The site on this target poses a mixed chemical problem. Exposed tryptophans, valines, a leucine and prolines offer a greasy surface that rewards close packing, while lysines and an arginine bring positive charge to the same face. A binder has to cover the first without leaving the second unanswered. The target is the AbrB family transcriptional regulator from Pseudomonas sp. TTU2014-080ASC, possibly only one domain of it, and the binder is a nanobody. The structures and the effects on binding described here are all computed from models, and none has been tested by experiment.

Target sequence: MATPKWKPKLNRDGVVVPQCWVTDSGYTVARVFLPEPVLMITRPGGAEAFAYTPDAGEACALIVADLEACVAKDGVE

Starting nanobody: EVQLQESGGGLVQAGGSLRLSCAASGSSISDYAMGWYRQAPGKQREVVAVIDDDGDPYYVDSVKGRFTISRDNAKNTVYLQMNSLKPEDTAVYYCNVDDPGTVYGEEWGKGTLVTVSS

Predicted complex (target, then binder):
């Protein structure tokens, strides 16, 4: 599974939201402070974060693994 | 590894125009979103514009309609056309890959200074 492709997160007016990205698969990654900076990851359409990590490489790995789990569950087509 | 060099900055009067260039080497930028960022004295570095790998541009509100980001993947280069410049656009402008690991990393170039006089 390739590295996620990143696009900027936009607000409802189409303006860039600083420190936020969306993957081509619909995951949102945002830098938040708790109180140290971490990346907060949200699934497509999700209301709450499914993971937090200070490491961008781990964020990518978590997204890839989550996608593979979804495909493997019912993904024969 | 991608190495980036910004150029095109200078002194310009309000209402003027400048075109910034970001020349990449070491690797192709064609698969990456690329961004322009700026840092005014005493302020944090802020995103100005992003162009994704499909070539779709995005802007912060303060530059929308005045700045145009573009890319030429054949030349491995990103541009920022800045029109109707205002004194508040004065900053050092930087180019980088626009992803979470890079934006929060240490790998920023020297940038190119844009000074807009009133």
């Amino acid at each position: 599974m390739a590295t996620p492709k990143w696009k900027p997160k936009l607000n409802r007016d189409g303006v860039v939201v600083p420190q936020c990205w969306v993957t081509d698969s619909g995951y949102t990654v945002a830098r938040v402070f708790l109180p140290e900076p971490v990346l907060m990851i949200t699934r497509p359409g999700g209301a709450e974060a499914f993971a937090y990590t200070p490491d961008a490489g781990e964020a990518c790995a978590l997204i890839v693994a989550d996608l593979e789990a979804c495909v493997a569950k019912d993904g024969v087509e | 590894e991608v190495q980036l060099q910004e150029s095109g900055g200078g002194l310009v009067q309000a209402g003027g125009s400048l075109r910034l260039s970001c020349a990449a080497s070491g690797s192709s930028i064609s698969d990456y979103a690329m961004g322009w960022y700026r840092q005014a004295p005493g302020k944090q570095r802020e995103v100005v514009a992003v162009i994704d790998d499909d070539g779709d541009p995005y802007y912060v509100d303060s530059v929308k309609g005045r700045f145009t980001i573009s890319r030429d993947n054949a030349k491995n280069t990103v541009y920022l056309q800045m029109n109707s410049l205002k004194p508040e656009d004065t900053a050092v402008y930087y180019c980088n890959v626009d992803d979470p690991g890079t934006v929060y990393g240490e790998e920023w170039g020297k940038g190119t200074l844009v000074t807009v006089s009133s």

Residues are numbered sequentially along each chain, not by an antibody scheme. In the starting design, the binder's CDR2 supplies the charge: Asp52 and Asp54 form salt bridges with target Lys7, and Asp53 with target Lys5. Nearby, Val50 packs on target Pro8, Tyr58 on Pro8 and Leu10, and framework Val47 on Pro18. CDR3 covers the greasy part, with Pro100 set among target Trp6, Trp21, Val29 and Leu39. This design is the first incumbent.

## Valine in place of Tyr59

This variant puts valine in place of Tyr59, in the binder's CDR2, and is predicted to be neutral, so the incumbent stays. Tyr59 shares a backbone-to-backbone hydrogen bond with target Val16. Valine loses that bond and only grazes Val15 and Val16, while the binder's Val47 gains packing on Val16. The new nonpolar contact may offset the lost bond.

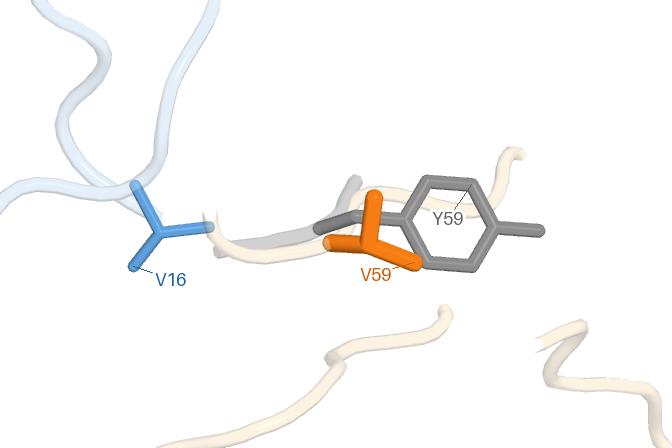
Valine in place of Tyr59, near target Val16, with the old side chain in gray, the new one in orange and the target in blue. Here and below, any dashes link polar atoms that lie close in one sampled model; the description keeps to bonds found in a majority of the models.

## Threonine in place of Ala33

Threonine in place of Ala33, in CDR1, leaves predicted affinity about level, and the incumbent is kept. Alanine makes only slight contact with target Trp6. The threonine side chain, which is polar, hydrogen bonds to the backbone of Trp6. That extra bond brings no clear predicted gain, and the contacts do not show why.

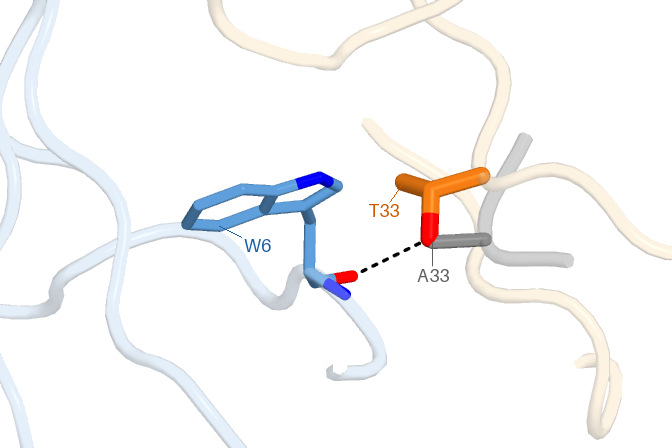
Threonine in place of Ala33, beside target Trp6.

## Arginine in place of Pro100, with aspartate in place of Gly101

Two neighboring CDR3 replacements come together here: arginine for Pro100 and aspartate for Gly101. The pair is disfavored by the calculation, and neither is carried forward. Pro100 packs on target Trp6, Trp21, Val29 and Leu39, while Gly101 lightly touches Ala56. The model places neither new side chain reliably. A likely problem is charge brought into a largely nonpolar pocket, though the pair cannot say which replacement does the harm.

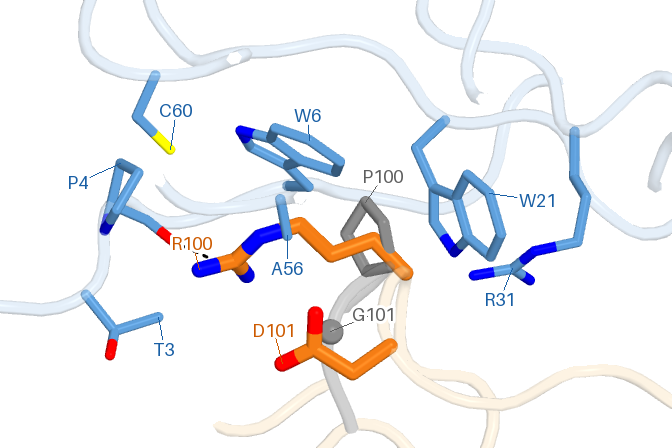
Arginine in place of Pro100 and aspartate in place of Gly101, near target Trp6, Trp21, Arg31 and Ala56.

## Phenylalanine in place of Pro100, with lysine in place of Tyr104

With phenylalanine in place of Pro100 and lysine in place of Tyr104, both in CDR3, predicted binding is weaker, and the incumbent stands. Pro100 fills the greasy pocket just described; Tyr104 packs on target Gln19, Trp21, Arg31 and Leu39. Neither replacement settles into a trustworthy position. Lysine would bring positive charge close to Arg31, which may be unfavorable, but phenylalanine's bulk could equally be at fault.

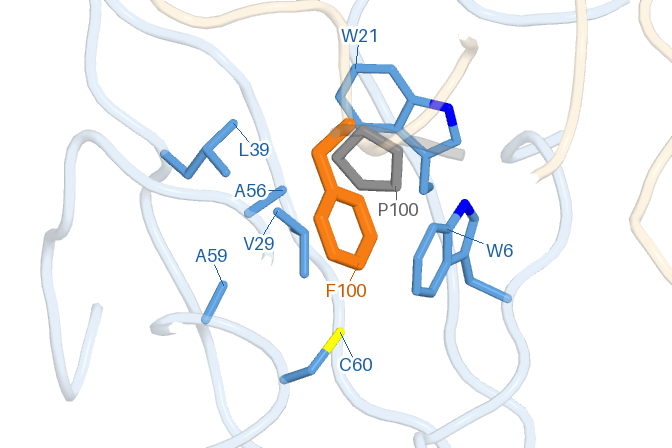
Phenylalanine in place of Pro100, facing target Trp6, Trp21, Val29 and Leu39.

## Leucine in place of Pro100

Leucine alone now takes the place of Pro100. It is predicted to bind more weakly than the incumbent, which is retained. This single replacement is informative because leucine is also nonpolar. Greasy character by itself therefore seems not to be enough among Trp6, Trp21, Val29 and Leu39. Leucine's position is uncertain in the model, so the contacts do not reveal what proline does better.

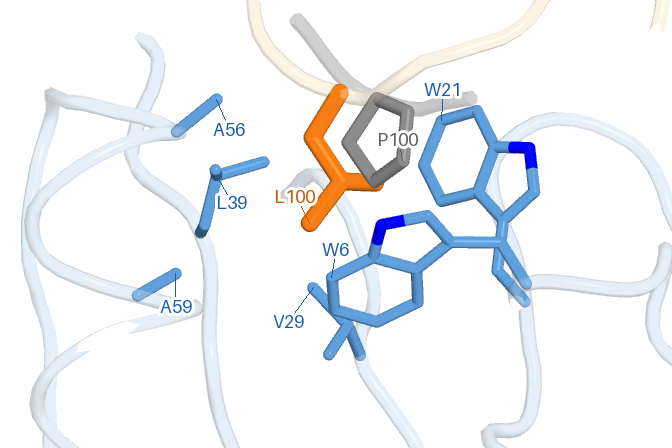
Leucine in place of Pro100, facing target Trp6, Trp21, Val29 and Leu39.

## Tryptophan in place of Tyr104

Tryptophan in place of Tyr104, in CDR3, is predicted to be neutral; the incumbent does not change. Tyrosine packs on target Gln19, Trp21, Arg31 and Leu39, whereas tryptophan keeps only Gln19 and Arg31. A larger aromatic ring does not mean wider contact here. The even result suggests that the lost packing on Trp21 and Leu39 contributes little, or is made up elsewhere.

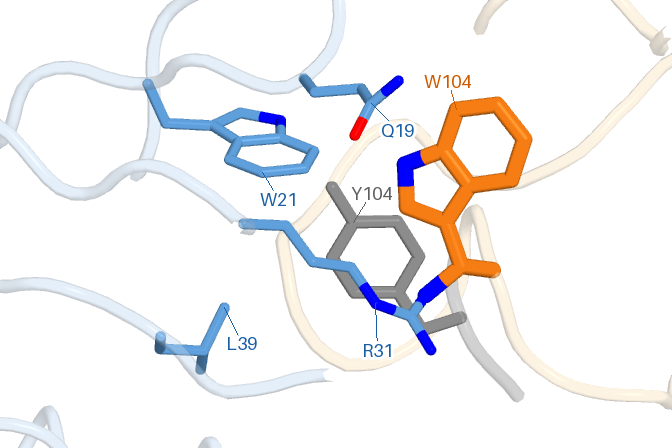
Tryptophan in place of Tyr104, near target Gln19, Trp21, Arg31 and Leu39.

## Glutamate in place of Asp52, with arginine in place of Tyr104

This variant combines glutamate in place of Asp52 (CDR2) with arginine in place of Tyr104 (CDR3). Predicted affinity falls, and both are set aside. Asp52 forms a salt bridge with target Lys7, and glutamate keeps the negative charge on a longer side chain. Arginine faces the target's own Arg31, so repulsion between like charges is one possible cost. Neither new side chain is placed with confidence, and the two effects cannot be separated.

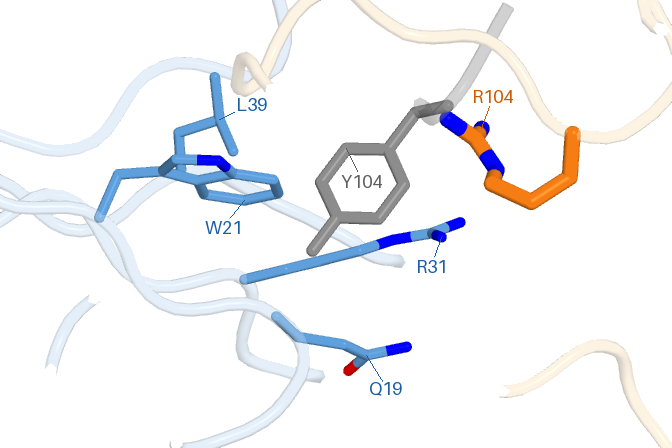
Arginine in place of Tyr104, laid onto the earlier design's pose near target Gln19, Trp21, Arg31 and Leu39.

## Arginine in place of Asp52

Here arginine alone replaces Asp52, and the calculation disfavors it, leaving the incumbent in place. The aspartate's salt bridge with target Lys7 depends on opposite charges. Arginine reverses the binder's charge at that point and probably repels the lysine. Its position is not modeled reliably, so this reading rests on charge rather than on any contact seen.

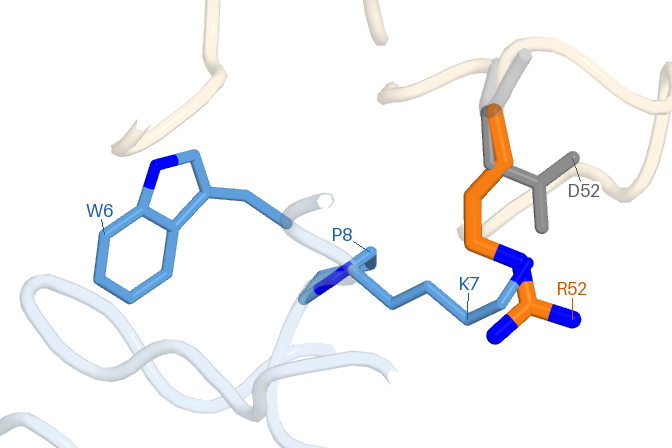
Arginine in place of Asp52, laid onto the earlier design's pose near target Trp6, Lys7 and Pro8.

## Serine in place of Asp99, with arginine in place of Tyr104

Serine in place of Asp99 and arginine in place of Tyr104, both in CDR3, are together predicted to be neutral. The incumbent continues unchanged. Serine still packs on target Trp6, as aspartate does. Arginine gives up tyrosine's packing on Gln19, Trp21, Arg31 and Leu39 for a hydrogen bond to the backbone of target Pro54. A level result from a pair may hide two opposing effects.

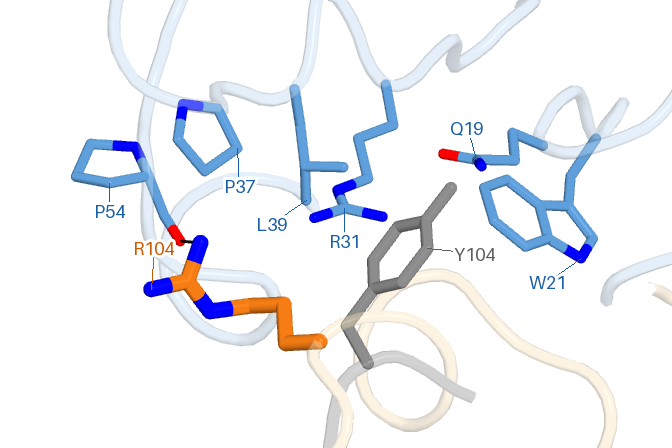
Arginine in place of Tyr104, near target Gln19, Trp21, Arg31, Leu39 and Pro54.

## Arginine in place of Tyr58, with leucine in place of Pro100

Arginine replaces Tyr58 in CDR2 while leucine replaces Pro100 in CDR3. Predicted binding is weaker than the incumbent's, and neither is kept. Tyr58 packs on target Pro8 and Leu10; Pro100 occupies the tryptophan-lined pocket. Both new side chains lack a dependable position. Leucine at 100 is already disfavored on its own, which may account for the result and leaves arginine at 58 unjudged.

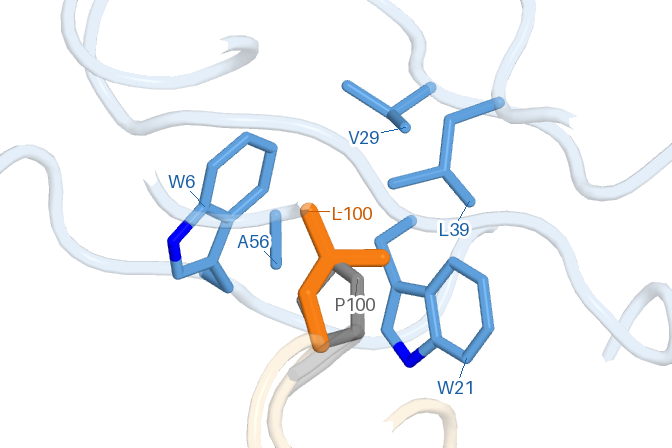
Leucine in place of Pro100, near target Trp6, Trp21, Val29 and Leu39.

## Serine in place of Asp99

Serine alone in place of Asp99 is predicted to bind more tightly, and this variant becomes the incumbent. Both side chains pack on target Trp6, so the list of contacts does not explain the gain. Serine is smaller and uncharged, which may suit the aromatic surface better than aspartate. Since serine helps alone but not alongside arginine at 104, that arginine probably carries a cost.

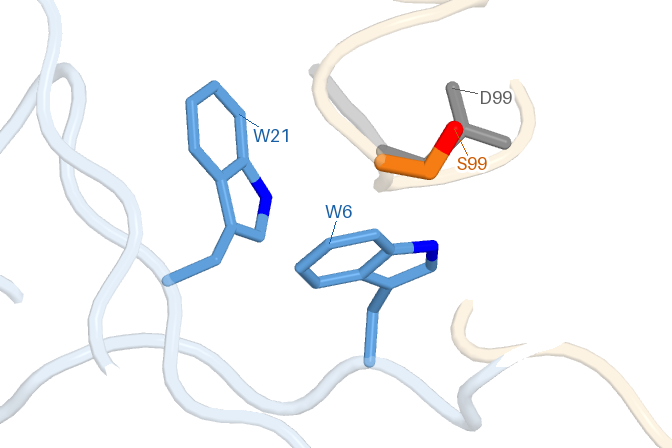
Serine in place of Asp99, near target Trp6 and Trp21.

## Proline in place of Asp31, with leucine in place of Ser99

Proline in place of Asp31 (CDR1) joins leucine in place of the new Ser99 (CDR3). The pair is predicted to be strongly deleterious, and the incumbent keeps its serine. Asp31 has no steady contact with the target, while Ser99 packs on Trp6. Neither replacement is placed reliably. Leucine's greater bulk may not fit beside Trp6, but the change at 31 could also be responsible.

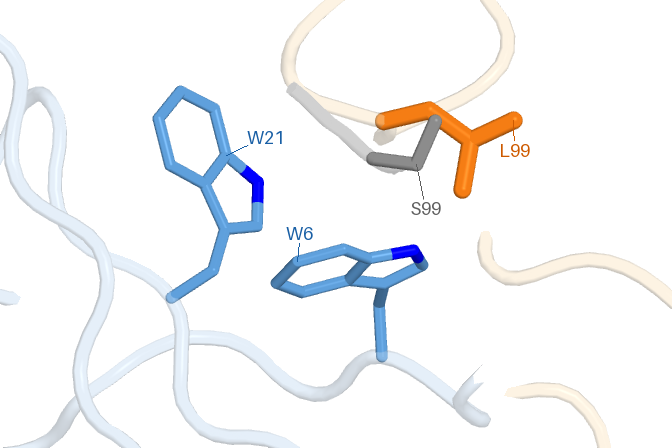
Leucine in place of Ser99, near target Trp6 and Trp21.

## Serine in place of Ala33, with asparagine in place of Tyr58

Serine in place of Ala33 (CDR1) and asparagine in place of Tyr58 (CDR2) come as a pair. Predicted affinity rises by a large margin, and both are carried forward in a new incumbent. The Ser33 side chain hydrogen bonds to the backbone of target Trp6. Asn58 gives up packing on Pro8, keeps it on Leu10, and adds a side-chain hydrogen bond to the backbone of Gly14. Val47 also packs on Val16. Small polar side chains seem to suit these exposed backbone groups. Threonine at 33 makes the same kind of bond without a clear gain, so that bond alone may not explain the improvement.

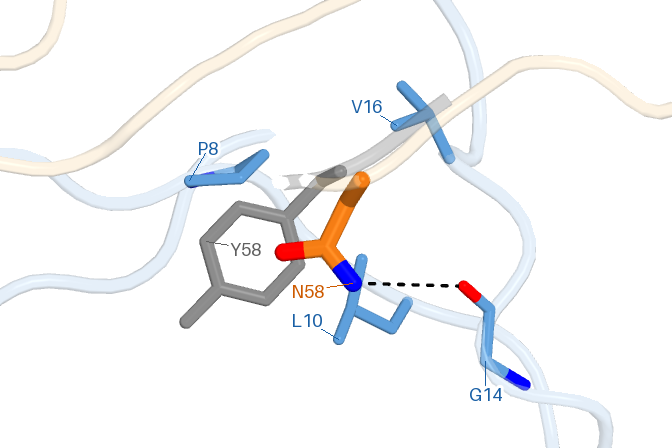
Asparagine in place of Tyr58, near target Pro8, Leu10, Gly14 and Val16.

## Methionine in place of Val50

Methionine in place of Val50, in CDR2, is strongly disfavored by the calculation, so valine remains in the incumbent. Val50 packs on target Pro8. Methionine is nonpolar too, but longer, and the model finds no reliable position for it. The site probably has room for a compact side chain here and little more.

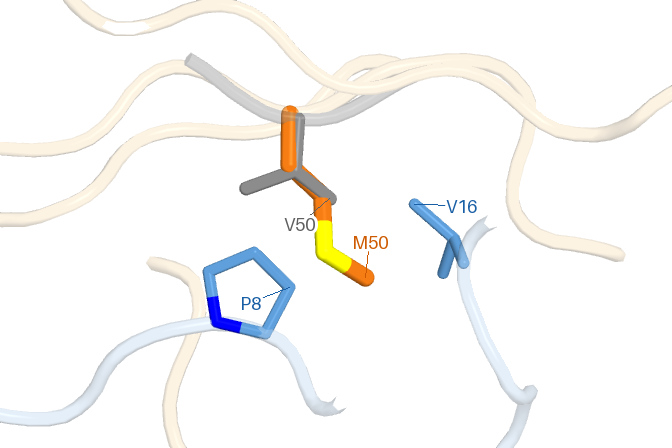
Methionine in place of Val50, near target Pro8 and Val16.

## Serine in place of Tyr59, with glycine in place of Tyr104

Serine replaces Tyr59 in CDR2 and glycine replaces Tyr104 in CDR3. Together they are predicted to be beneficial, and the resulting variant is the new incumbent. Ser59 keeps the backbone-to-backbone hydrogen bond with target Val16. Gly104 surrenders nearly all of tyrosine's packing, barely reaching Arg31, and Asp98 stops packing on Trp21. In return, Val50 packs on Val16, while Pro100 packs on Leu39 and its backbone hydrogen bonds to Arg31. Removing tyrosine's bulk may let neighboring residues sit closer, though the pair does not show which replacement matters.

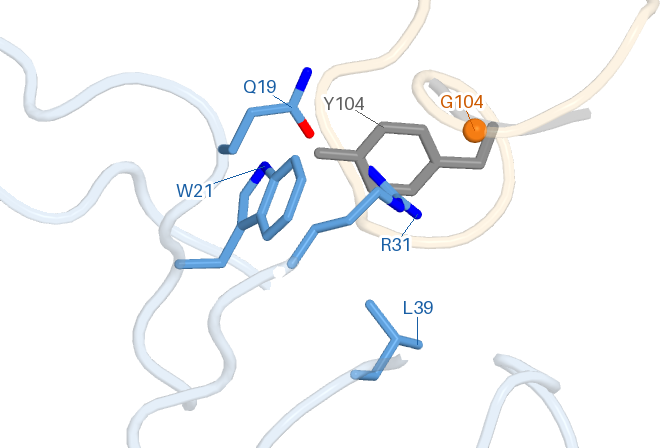
Glycine in place of Tyr104, near target Gln19, Trp21, Arg31 and Leu39.

## Glutamine in place of Ser33, with glutamine in place of Gly104

Glutamine goes in at two places, for Ser33 in CDR1 and for Gly104 in CDR3. This variant is predicted to bind far more weakly, and the incumbent is unchanged. Gln33 trades the hydrogen bond to the Trp6 backbone for packing on Lys7 and Pro8. Gln104 packs on Leu39 and hydrogen bonds to the backbones of Pro54 and Ala56. Elsewhere, Val47 and Val50 lose their packing on Val16, and Asn58 loses its bond to Gly14. The larger side chains may disturb contacts that matter more than those they add.

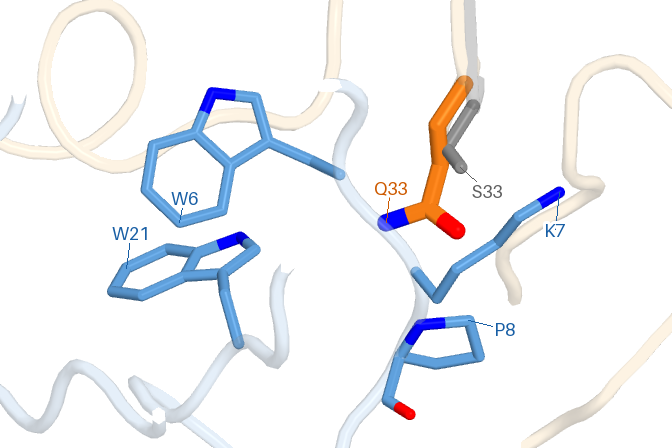
Glutamine in place of Ser33, near target Trp6, Lys7, Pro8 and Trp21.

## Glutamine in place of Asp52, with tryptophan in place of Gly104

With glutamine in place of Asp52 and tryptophan in place of Gly104, predicted binding is far weaker; the incumbent holds. Gln52 packs on target Lys7 and Pro8 but, being uncharged, cannot form the salt bridge. Asp53 and Asp54 also lose their salt bridges with Lys7. Trp104 packs on Arg31, Pro37, Val38 and Leu39, yet Pro100 loses its backbone bond to Arg31. Weakened charge pairing is a plausible cause, but the tryptophan may contribute.

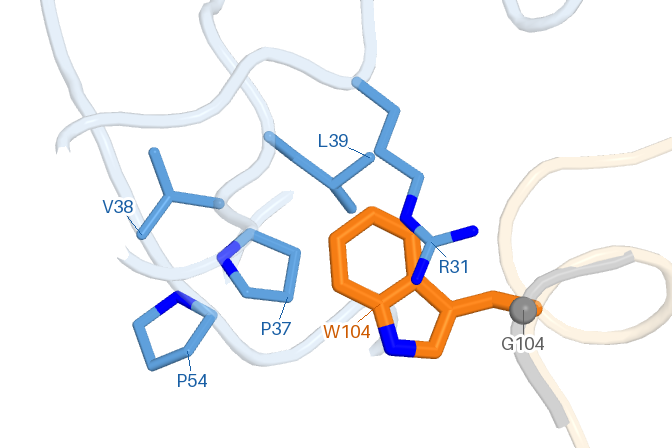
Tryptophan in place of Gly104, near target Arg31, Pro37, Val38 and Leu39.

## Glutamate in place of Asp53, with methionine in place of Pro100

Glutamate replaces Asp53 in CDR2, and methionine replaces Pro100 in CDR3. Predicted affinity falls sharply, and neither is adopted. In the incumbent, Asp53 forms salt bridges with target Lys5 and Lys7, and Pro100 fills its pocket while its backbone bonds to Arg31. Neither new side chain has a dependable position. Glutamate preserves the charge and methionine the nonpolar character, so size may matter at one or both positions.

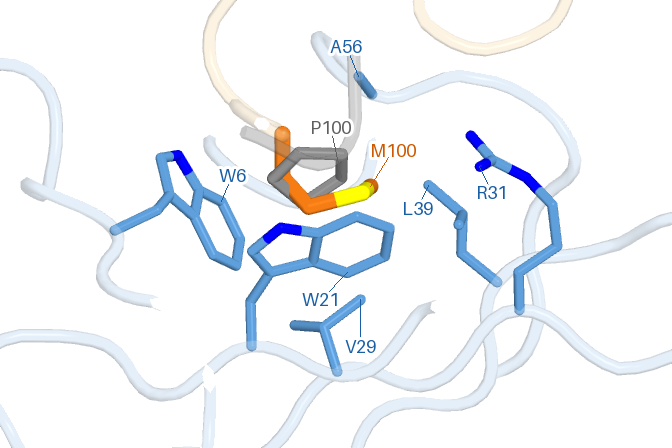
Methionine in place of Pro100, near target Trp6, Trp21, Val29, Arg31 and Leu39.

## The design that stands

The best design overall is the incumbent that carries Ser33, Asn58, Ser59, Ser99 and Gly104. It is predicted to bind far more tightly than the starting nanobody, and its interface is modeled with confidence.

Final nanobody: EVQLQESGGGLVQAGGSLRLSCAASGSSISDYSMGWYRQAPGKQREVVAVIDDDGDPNSVDSVKGRFTISRDNAKNTVYLQMNSLKPEDTAVYYCNVDSPGTVGGEEWGKGTLVTVSS

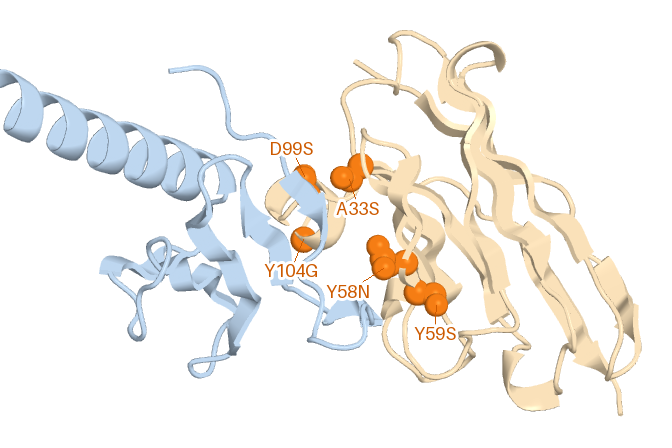
The whole final complex, with the target in pale blue, the binder in pale orange and the side chains that differ from the start as orange spheres.

## What this target wants from a binder

The predictions favor a negatively charged CDR2 facing target Lys5 and Lys7. Asp52 is the best supported part of it: arginine there is disfavored alone, and glutamate and glutamine appear only in losing pairs. Asp53 is best kept as well, though its glutamate variant is confounded by a change at 100. Asp54 shares the work but is untested.

In the pocket formed by Trp6, Trp21, Val29 and Leu39, the binder's Pro100 is the residue to protect. Leucine loses on its own, and arginine, phenylalanine and methionine all lose in pairs. Val50 should stay compact, since methionine is strongly disfavored beside Pro8.

Around these anchors, small side chains do well. Serine is favored over aspartate at 99, against Trp6. Serine at 33 and asparagine at 58 are strongly favored as a pair, reaching the backbones of Trp6 and Gly14. Serine at 59 and glycine at 104 are favored together, although valine at 59 and tryptophan at 104 were each neutral in the starting design.

What to avoid, on these predictions, is positive charge facing the lysines, any substitute for Pro100 tried so far, and bulk added for the sake of more contacts. Positive charge at 104, near Arg31, also looks unpromising, though it was only ever tried in pairs.